# Reshaping a Minibinder for a TonB C-terminal Domain

Target, the C-terminal domain of a TonB protein from the Gram-negative bacterium Algoriphagus: MTSCSNSGSSGSEEVFLLNQLDKQPEFEGGYEQFILYISEEVKKAPEGTFDGIEDKVFIDFIIDKEGSVSHVSLKNPLPSGAAKELKSILEKCPAWAPGQMNGKPVASFQTLPIKF

Starting binder, a minibinder of 89 residues: GEEEVIKFFDKLFDLMEEKGLTDSEAFELVDKMYEKNKGSSEFQKYMKRAIRRRIKRAEKILKSVPKDSKRYNRIYYIRNTFKQTLYFV

A model of the two together, with the target as the first chain:
Amino acid sequence: MTSCSNSGSSGSEEVFLLNQLDKQPEFEGGYEQFILYISEEVKKAPEGTFDGIEDKVFIDFIIDKEGSVSHVSLKNPLPSGAAKELKSILEKCPAWAPGQMNGKPVASFQTLPIKF
Amino acid sequence: GEEEVIKFFDKLFDLMEEKGLTDSEAFELVDKMYEKNKGSSEFQKYMKRAIRRRIKRAEKILKSVPKDSKRYNRIYYIRNTFKQTLYFV
């Protein structure tokens, strides 16, 4: 049985690469504020969680059309505790302004470096 | 030396603007150069300087093009990529 779609809601169906977008997604205050958010959340993590991690980590994630972060994947292996905590930090971050195509918000794929 | 690093980042910018190199591919190229030379603080200083130079040039372009243009978005994307590389070199 098929039902009418919900009013005003649309699901995330296609994920765009950044170079395909008409407008880039944006964290409030820019990338610098995103890095500060990460840094502050890392300080709140259980003591020792990020100890000994001195190299950069490349993180893949999706910013959906509501600006929420999901599908977080680390391209560099980390200890399981650090990996879990970093994924949580990203999934809880404040909403981004989403990327746009033809004036409409769309989901987009991000790869970002983070250095502790 | 430094001239070689400047040429690398000039070419990187051109590849992103003219040939569609993605930010992920740019990260890989910069990371390889960084990792190959990370024992040299002088080399890292050259990388940072070259990246900052390109960011400044990109920001000048962004002031002169319409914010709703394709050119603006492309340069903004490339500038963001270079800012992101600055944090790991």
């Amino acid at each position: 049985m098929t039902s009418c779609s919900n009013s005003g809601s649309s699901g995330s169906e296609e994920v765009f690469l950044l170079n395909q977008l008409d407008k880039q997604p944006e964290f409030e205050g820019g990338y610098e504020q995103f890095i500060l958010y990460i840094s502050e959340e890392v300080k709140k993590a259980p003591e020792g969680t990020f100890d000994g991690i001195e190299d950069k980590v490349f993180i893949d994630f999706i910013i959906d059309k509501e600006g929420s972060v999901s599908h977080v994947s680390l391209k560099n292996p980390l200890p399981s505790g650090a990996a879990k905590e970093l994924k949580s930090i990203l999934e809880k971050c404040p909403a981004w302004a989403p990327g746009q195509m033809n004036g409409k918000p769309v989901a987009s794929f991000q790869t970002l470096p983070i250095k502790f | 030396g430094e001239e070689e690093v400047i040429k690398f980042f000039d070419k990187l910018f051109d590849l992103m603007e003219e040939k569609g190199l993605t930010d992920s591919e740019a990260f890989e190229l910069v990371d390889k150069m960084y990792e190959k030379n990370k024992g040299s603080s002088e080399f890292q200083k050259y990388m940072k300087r070259a990246i900052r130079r390109r960011i400044k040039r990109a920001e000048k372009i962004l002031k002169s093009v319409p914010k709703d243009s394709k050119r603006y978005n492309r340069i903004y994307y490339i500038r963001n990529t270079f800012k992101q590389t600055l944090y790991f070199v």

TonB proteins pass energy from the inner membrane to transporters in the outer membrane. Every structure and every outcome described here was computed, not measured at the bench, so whether any of these designs really binds is unknown.

The binder met the target mainly through its helices 2 and 4. In helix 2, the binder's F27 rested against the target's F58, T111 and P113. Nearby, D31 and E35 formed salt bridges with the target's K56, although E35 also sat near D55, which carries the same negative charge. In helix 4, N73, Y76 and Y77 covered the target stretch from L18 to E26. Farther along, K83 paired with E32, Q84 and Y87 lay against Y31, and F88 reached K56, F58 and P113. The site therefore offered a greasy patch, a few charges and a polar loop.

Each variant below was built on the working design, meaning the best design up to that point.

## 1. D23→E, E35→Q and F88→N

This variant carried three replacements. In the starting binder, D23 at the beginning of helix 2 made slight contact with the target's L18 and T111. E35 held its salt bridge with K56, and F88 lay against K56, F58 and P113.

The combination was computed to be strongly unfavorable, so the starting binder remained the working design. E23 still touched L18, but Q35 had no lasting contact. N88 formed hydrogen bonds to the target's backbone at P113 and K115, yet no longer touched F58. Losing the charge opposite K56 may have contributed, though three simultaneous changes cannot be separated.

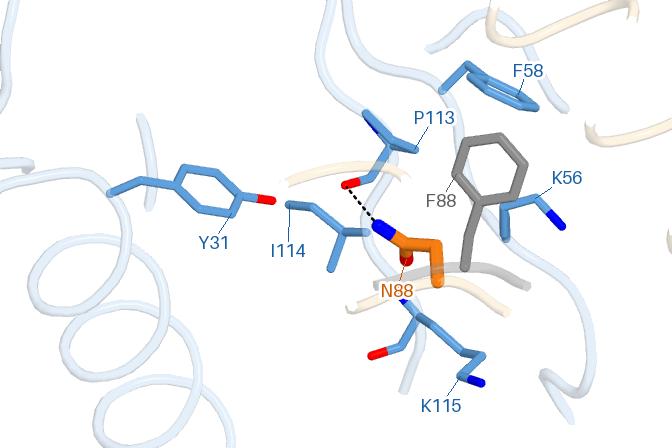
Binder position 88 with F88→N, old side chain gray and new one orange, beside the target's Y31, K56, F58, P113, I114 and K115 in blue. Only one of the repeated predictions is pictured each time, with dashes for its possible hydrogen bonds; the text goes by what most predictions agree on, which may be fewer bonds.

## 2. M16→L and S24→G

M16, in helix 1, had no lasting contact with the target. S24, near the start of helix 2, only grazed the target's K75 and T111.

This pair was computed to be favorable, and the variant became the new working design. L16 still made no lasting contact, and G24 only brushed T111. Elsewhere, the binder's L21 gained a backbone hydrogen bond to N19, D23 gained one from its side chain to the backbone of T111, and Y87 reached I35. Neither replaced residue made these contacts, so any benefit was probably indirect, and the two changes cannot be ranked.

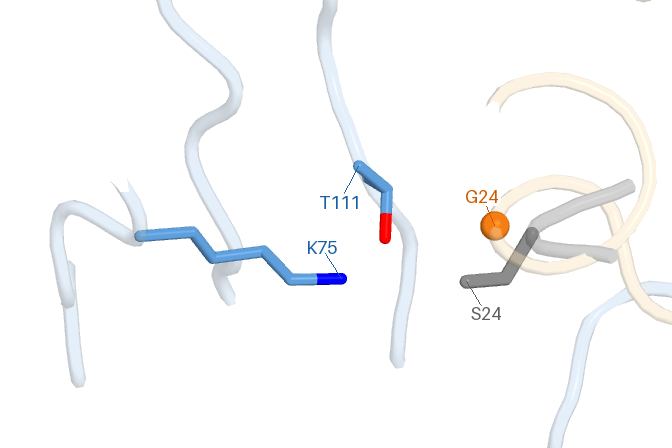
Binder position 24 with S24→G, near the target's K75 and T111.

## 3. F27→M

A single replacement tested helix 2, where F27 lay against the target's F58, T111 and P113.

The change was computed to be neutral, and the working design stayed as it was. M27 touched the same three residues, while the hydrogen bonds of L21 and D23 gained in the previous variant disappeared. Methionine is also large and nonpolar, which probably explains why it served about as well as the aromatic ring.

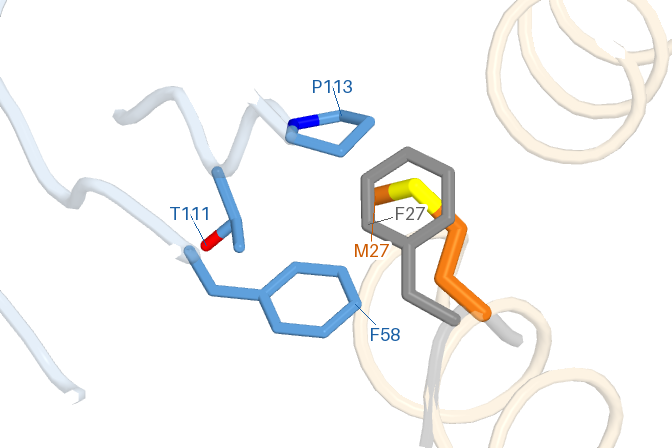
Binder position 27 with F27→M, against the target's F58, T111 and P113.

## 4. F88→N

Here the asparagine at position 88 was tried alone. In the working design, F88 still covered the target's K56, F58 and P113.

On its own, the replacement was computed to be strongly unfavorable, and it was not carried forward. N88 formed hydrogen bonds to K56, through its own backbone, and to the backbone of P113, but contact with F58 was lost. These new bonds evidently did not compensate in the prediction. A polar amide is probably a poorer neighbor for F58 and P113 than an aromatic ring.

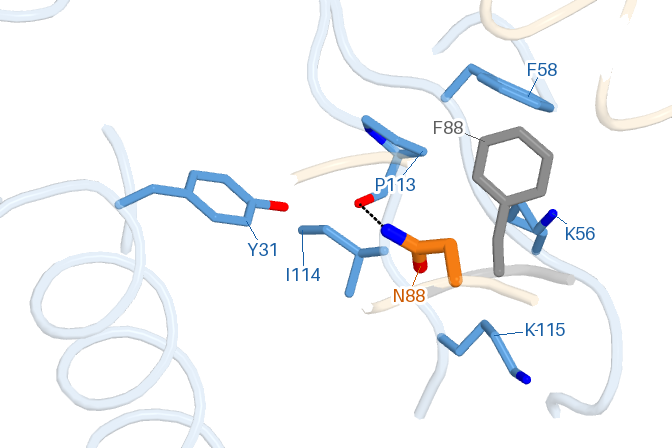
Binder position 88 with F88→N as a single replacement, near the target's Y31, K56, F58, P113, I114 and K115.

## 5. F27→I, Q84→M and F88→S

Three contact residues changed together. F27 touched the target's F58, T111 and P113, Q84 touched Y31 and P113, and F88 touched K56, F58 and P113.

The prediction for the trio was neutral, neither favorable nor unfavorable, and the working design was retained. I27 kept F58 and P113, M84 kept Y31, and S88 kept K56 and P113. The contacts do not explain why serine was tolerated here when asparagine was not. One of the companion replacements may have offset a loss at position 88, but nothing isolates that effect.

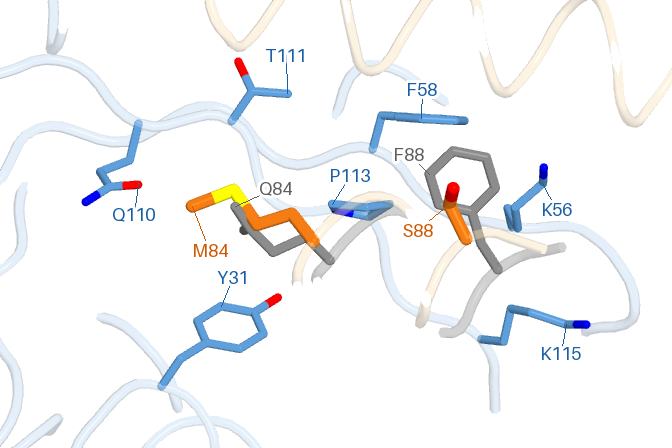
Binder positions 84 and 88 with Q84→M and F88→S, near the target's Y31, K56, F58, Q110, T111, P113 and K115.

## 6. Y77→L

Y77, in helix 4, lay against the target's L18, N19 and Q24. The variant replaced its aromatic ring with a branched aliphatic side chain.

This was computed to be unfavorable, so Y77 stayed. L77 touched the same three residues, but the hydrogen bonds from L21 to N19 and from D23 to T111 were lost. The list of contacts at position 77 cannot account for the result. An aromatic side chain may simply cover this patch better than leucine.

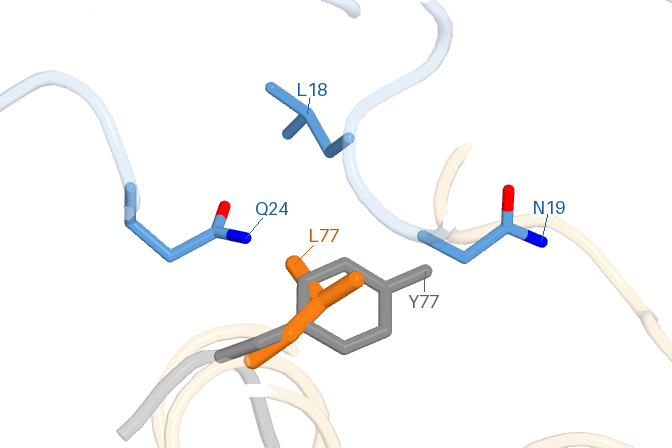
Binder position 77 with Y77→L, against the target's L18, N19 and Q24.

## 7. Y77→F, K83→L and Y87→V

Three helix 4 residues were replaced. Y77 covered the target's L18, N19 and Q24, K83 formed a salt bridge with E32, and Y87 touched Y31 and I35.

Together the replacements were computed to be favorable, and this variant became the working design. F77 kept all of its predecessor's contacts. L83 lay against Y31 and E32, while V87 moved to P113, I114 and K115. The binder's R79 now paired with E32, which may have made the charge of K83 dispensable. No single replacement can claim the gain.

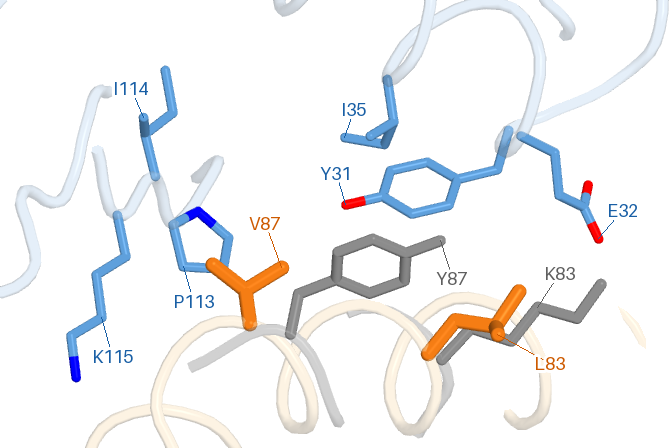
Binder positions 83 and 87 with K83→L and Y87→V, near the target's Y31, E32, I35, P113, I114 and K115.

## 8. L21→N, D23→G and R74→Q

The binder's L21 made a backbone hydrogen bond to the target's N19. D23 touched L18 and bonded to the backbone of T111, and R74 bonded to the backbone of N19. All three were replaced.

The result was computed to be strongly unfavorable, and the working design was unchanged. N21 and Q74 had no lasting contacts, and G23 kept only a backbone hydrogen bond, now to K75. The neighboring N73, Y76 and F77 also lost contacts with Q24 or N19. The removal of D23's charged side chain is one plausible contributor among several.

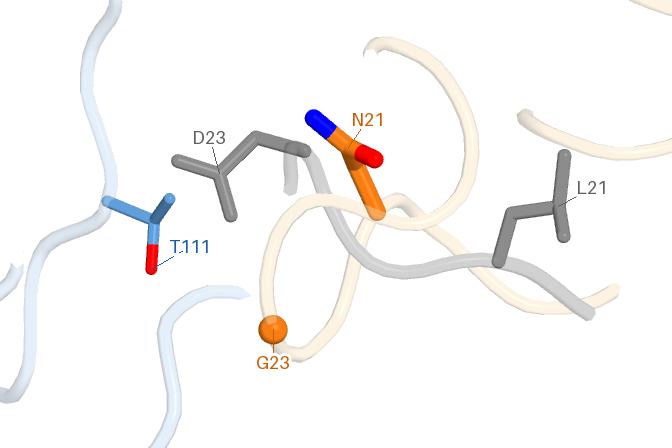
Binder positions 21 and 23 with L21→N and D23→G, the old binder laid onto the new pose, near the target's T111.

## 9. L21→I and Y76→F

L21 again supplied its backbone hydrogen bond to the target's N19. Y76 lay against Q24 and formed a hydrogen bond to E26. The variant altered both side chains modestly.

It was computed to be neutral, and the working design stood. I21 kept the backbone bond, as a change of side chain allows. F76 touched Q24 and E26 without the hydrogen bond, which suggests that this bond added little to the predicted binding.

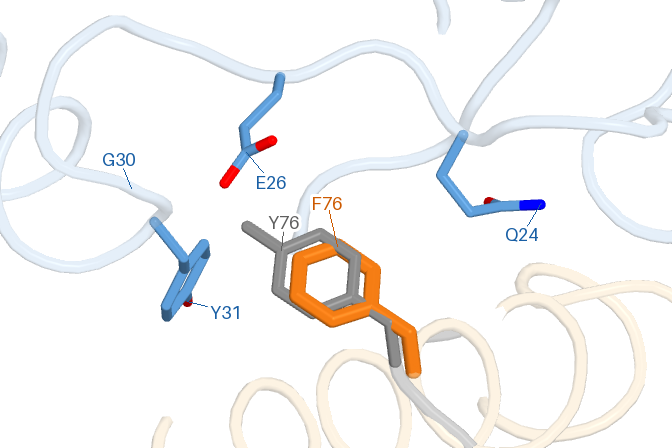
Binder position 76 with Y76→F, near the target's Q24, E26, G30 and Y31.

## 10. D23→S, Y34→F and V87→A

D23 touched the target's L18 and bonded to the backbone of T111. Y34 only skimmed K56 and K115, while V87 lay against P113, I114 and K115.

The variant was computed to be unfavorable and was set aside. S23 had only a faint contact with L18, F34 had none that lasted, and A87 merely grazed P113 and K115. Alanine offers less nonpolar surface than valine, which may explain part of the loss. The share due to D23→S remains unknown.

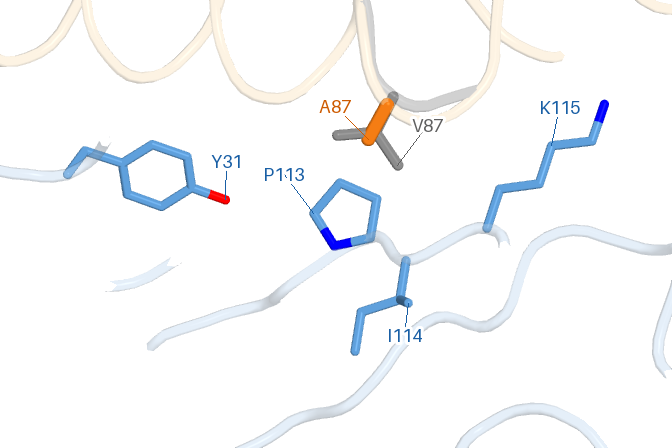
Binder position 87 with V87→A, near the target's Y31, P113, I114 and K115.

## 11. E59→K, Y76→V and F88→M

E59, in helix 3, had no lasting contact. Y76 touched the target's Q24 and bonded to E26, and F88 covered K56, F58 and P113.

Taken together, the replacements were computed to be unfavorable, leaving the working design in place. M88 kept all three of its contacts, V76 kept Q24, and K59 came just within reach of E32. However, R79 lost its salt bridge with E32. The added positive charge of K59 may have disturbed that pairing, though the other replacements could also have mattered.

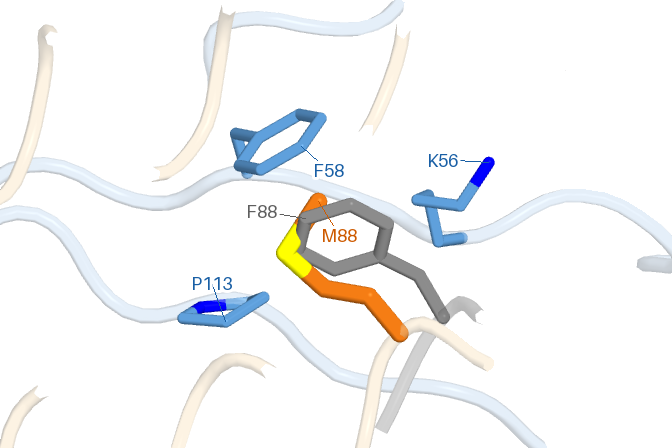
Binder position 88 with F88→M, against the target's K56, F58 and P113.

## 12. F27→L and E35→Y

Both replacements were in helix 2. F27 touched the target's F58, T111 and P113, and E35 formed a salt bridge with K56 while sitting close to the like-charged D55.

The pair was computed to be unfavorable and was not adopted. L27 lost F58, and Y35 retained only a marginal contact with D55. Giving up the negative charge opposite K56 was probably costly, even though it also removed the repulsion from D55. The contribution of L27 cannot be separated.

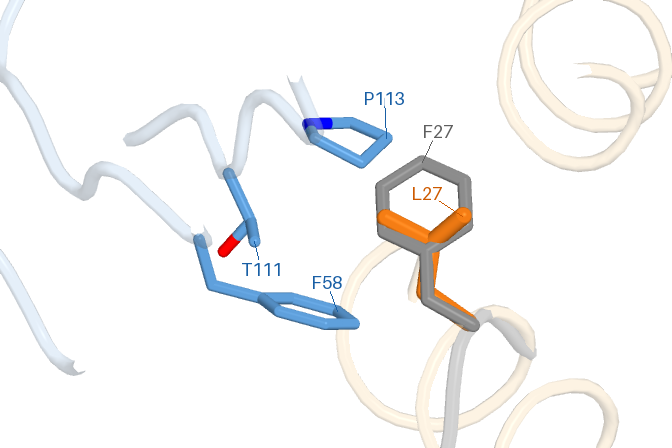
Binder position 27 with F27→L, near the target's F58, T111 and P113.

## 13. R74→N

R74, in helix 4, used its side chain to bond to the backbone of the target's N19. This variant replaced it alone.

The change was computed to be neutral, and R74 was kept. N74 had no lasting contact with the target. The lost hydrogen bond therefore appears to have contributed little to the predicted binding.

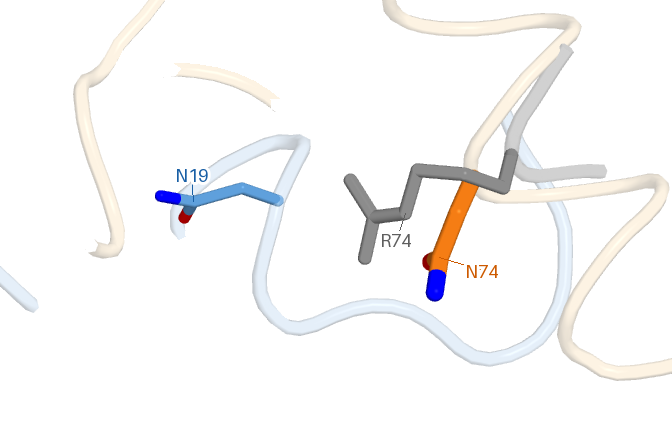
Binder position 74 with R74→N, near the target's N19.

## 14. L21→M, D23→R and N73→A

L21 made its backbone hydrogen bond to the target's N19, and D23 touched L18 and bonded to the backbone of T111. N73 bonded to the backbone of L21, D22 and Q24 and to the side chain of Q24, while also touching D22 and K23.

This combination was computed to be strongly unfavorable, and the working design was preserved. M21 kept its backbone bond, and R23 found new contacts with T111 and Q110. A73, however, touched only D22. Alanine cannot replace asparagine's side-chain hydrogen bonds, a likely part of the loss, although the reversed charge at position 23 may also have contributed.

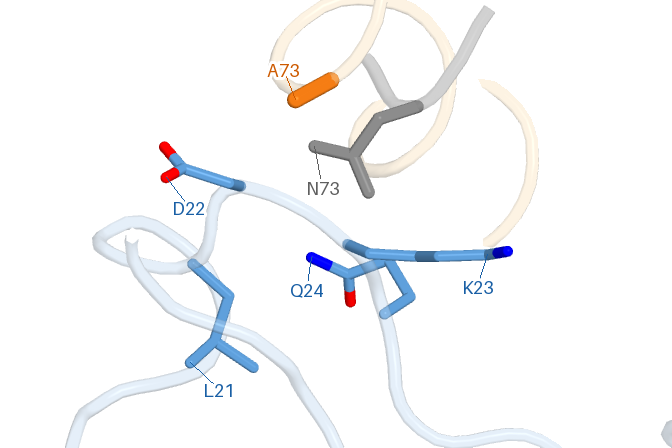
Binder position 73 with N73→A, near the target's L21, D22, K23 and Q24.

## 15. Y76→V

Y76, touching the target's Q24 and bonding to E26, was replaced by valine with no companion change.

Alone, the replacement was computed to be neutral, and the working design kept its tyrosine. V76 still touched Q24 but lost the bond to E26. Nearby contacts shifted: N80 reached Y31, while L83 drew away from it. Neither the ring nor the hydrogen bond seems essential here, so Y76→V was probably not the main problem in the earlier trio that included it.

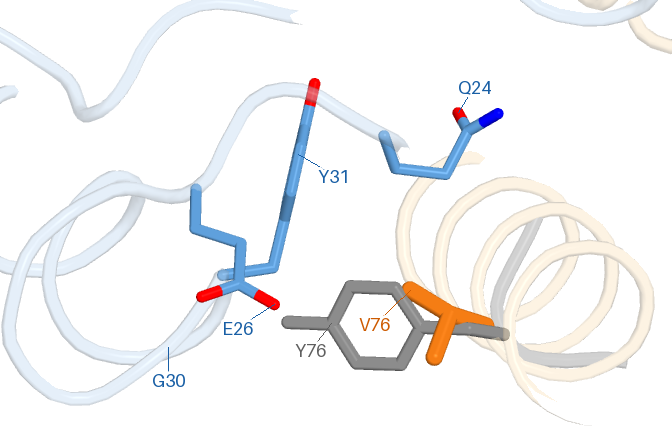
Binder position 76 with Y76→V, near the target's Q24, E26, G30 and Y31.

## 16. L21→V and F27→V

L21 supplied its backbone hydrogen bond to the target's N19, and F27 lay against F58, T111 and P113. Both became valine.

The variant was computed to be unfavorable, and neither replacement was carried forward. V21 kept the backbone bond, but V27 lost T111, and D23 lost its hydrogen bond to the same residue. Valine is much smaller than phenylalanine and probably covers the greasy patch less fully.

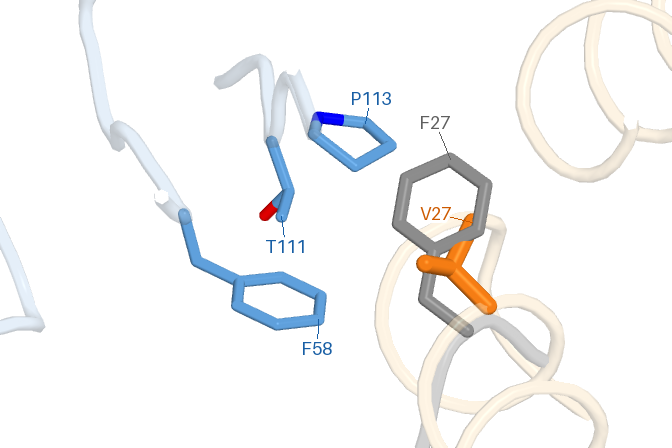
Binder position 27 with F27→V, near the target's F58, T111 and P113.

## 17. Q84→G

Q84, in helix 4, touched the target's Y31 and P113 and bonded to the backbone of T111. Glycine removed its side chain entirely.

The replacement was computed to be favorable, and the variant became the working design. G84 only skimmed Y31 and P113, but D31 now touched K56, N80 touched Y31, and V87 reached I35. Removing the polar side chain may have let its neighbors settle closer, though the contacts do not prove it.

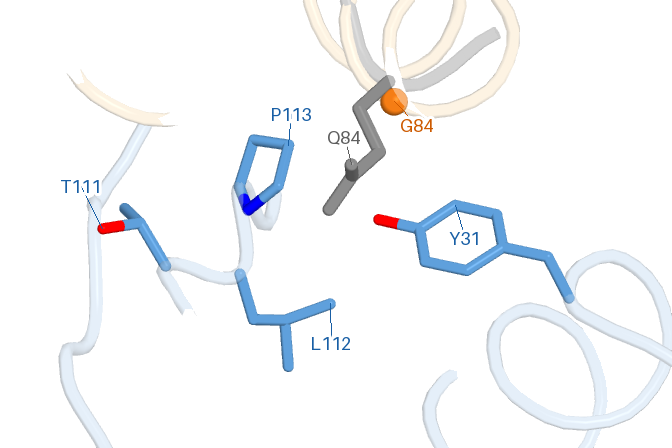
Binder position 84 with Q84→G, near the target's Y31, T111, L112 and P113.

## The final design

The last variant was the best overall, and its predicted advantage over the starting binder was large. It carried M16→L, S24→G, Y77→F, K83→L, Q84→G and Y87→V.

Final binder: GEEEVIKFFDKLFDLLEEKGLTDGEAFELVDKMYEKNKGSSEFQKYMKRAIRRRIKRAEKILKSVPKDSKRYNRIYFIRNTFLGTLVFV

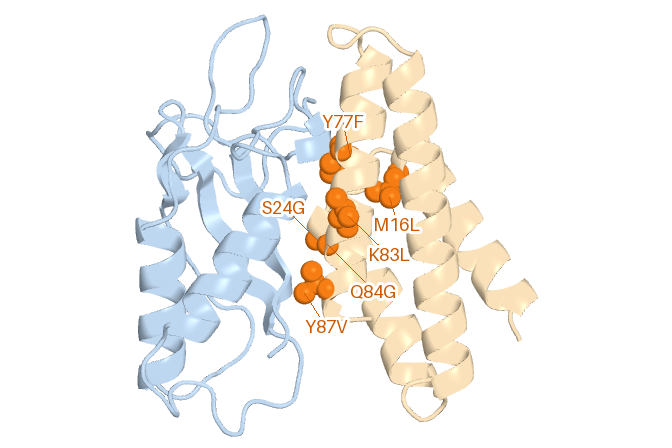
The whole final complex, target pale blue and binder pale orange, with the side chains that differ from the start shown as orange spheres.

## What this target wants from a binder

The predictions favor a large nonpolar side chain at position 27, facing the target's F58, T111 and P113. Phenylalanine and methionine served equally well, while leucine and valine appeared only in unfavorable pairs. At position 88, phenylalanine is the safest choice. Asparagine is the clearest replacement to avoid, while the neutral trio containing serine shows that polarity alone does not settle the matter.

Position 77 favors an aromatic side chain over L18, N19 and Q24: leucine was unfavorable alone, and phenylalanine belonged to a favorable trio. Near Y31, I35 and P113, the predictions favor leucine at 83, valine at 87 and glycine at 84, although only the glycine was tested alone.

Among the charges, D31 and E35 face K56 and are best left acidic. D31 was never varied, and E35 was replaced only in unfavorable combinations. R79 can pair with E32, so adding a positive charge nearby at position 59 looks risky.

At the polar loop, N73 is worth keeping for its hydrogen bonds, and D23 for its bond to the backbone of T111. Every variant that changed either was unfavorable, but never in isolation. Positions 74 and 76 are more forgiving, since losing their hydrogen bonds was neutral. A hydrogen bond, then, is not valuable merely because it is present, and new ones did not make up for losing the aromatic ring at position 88.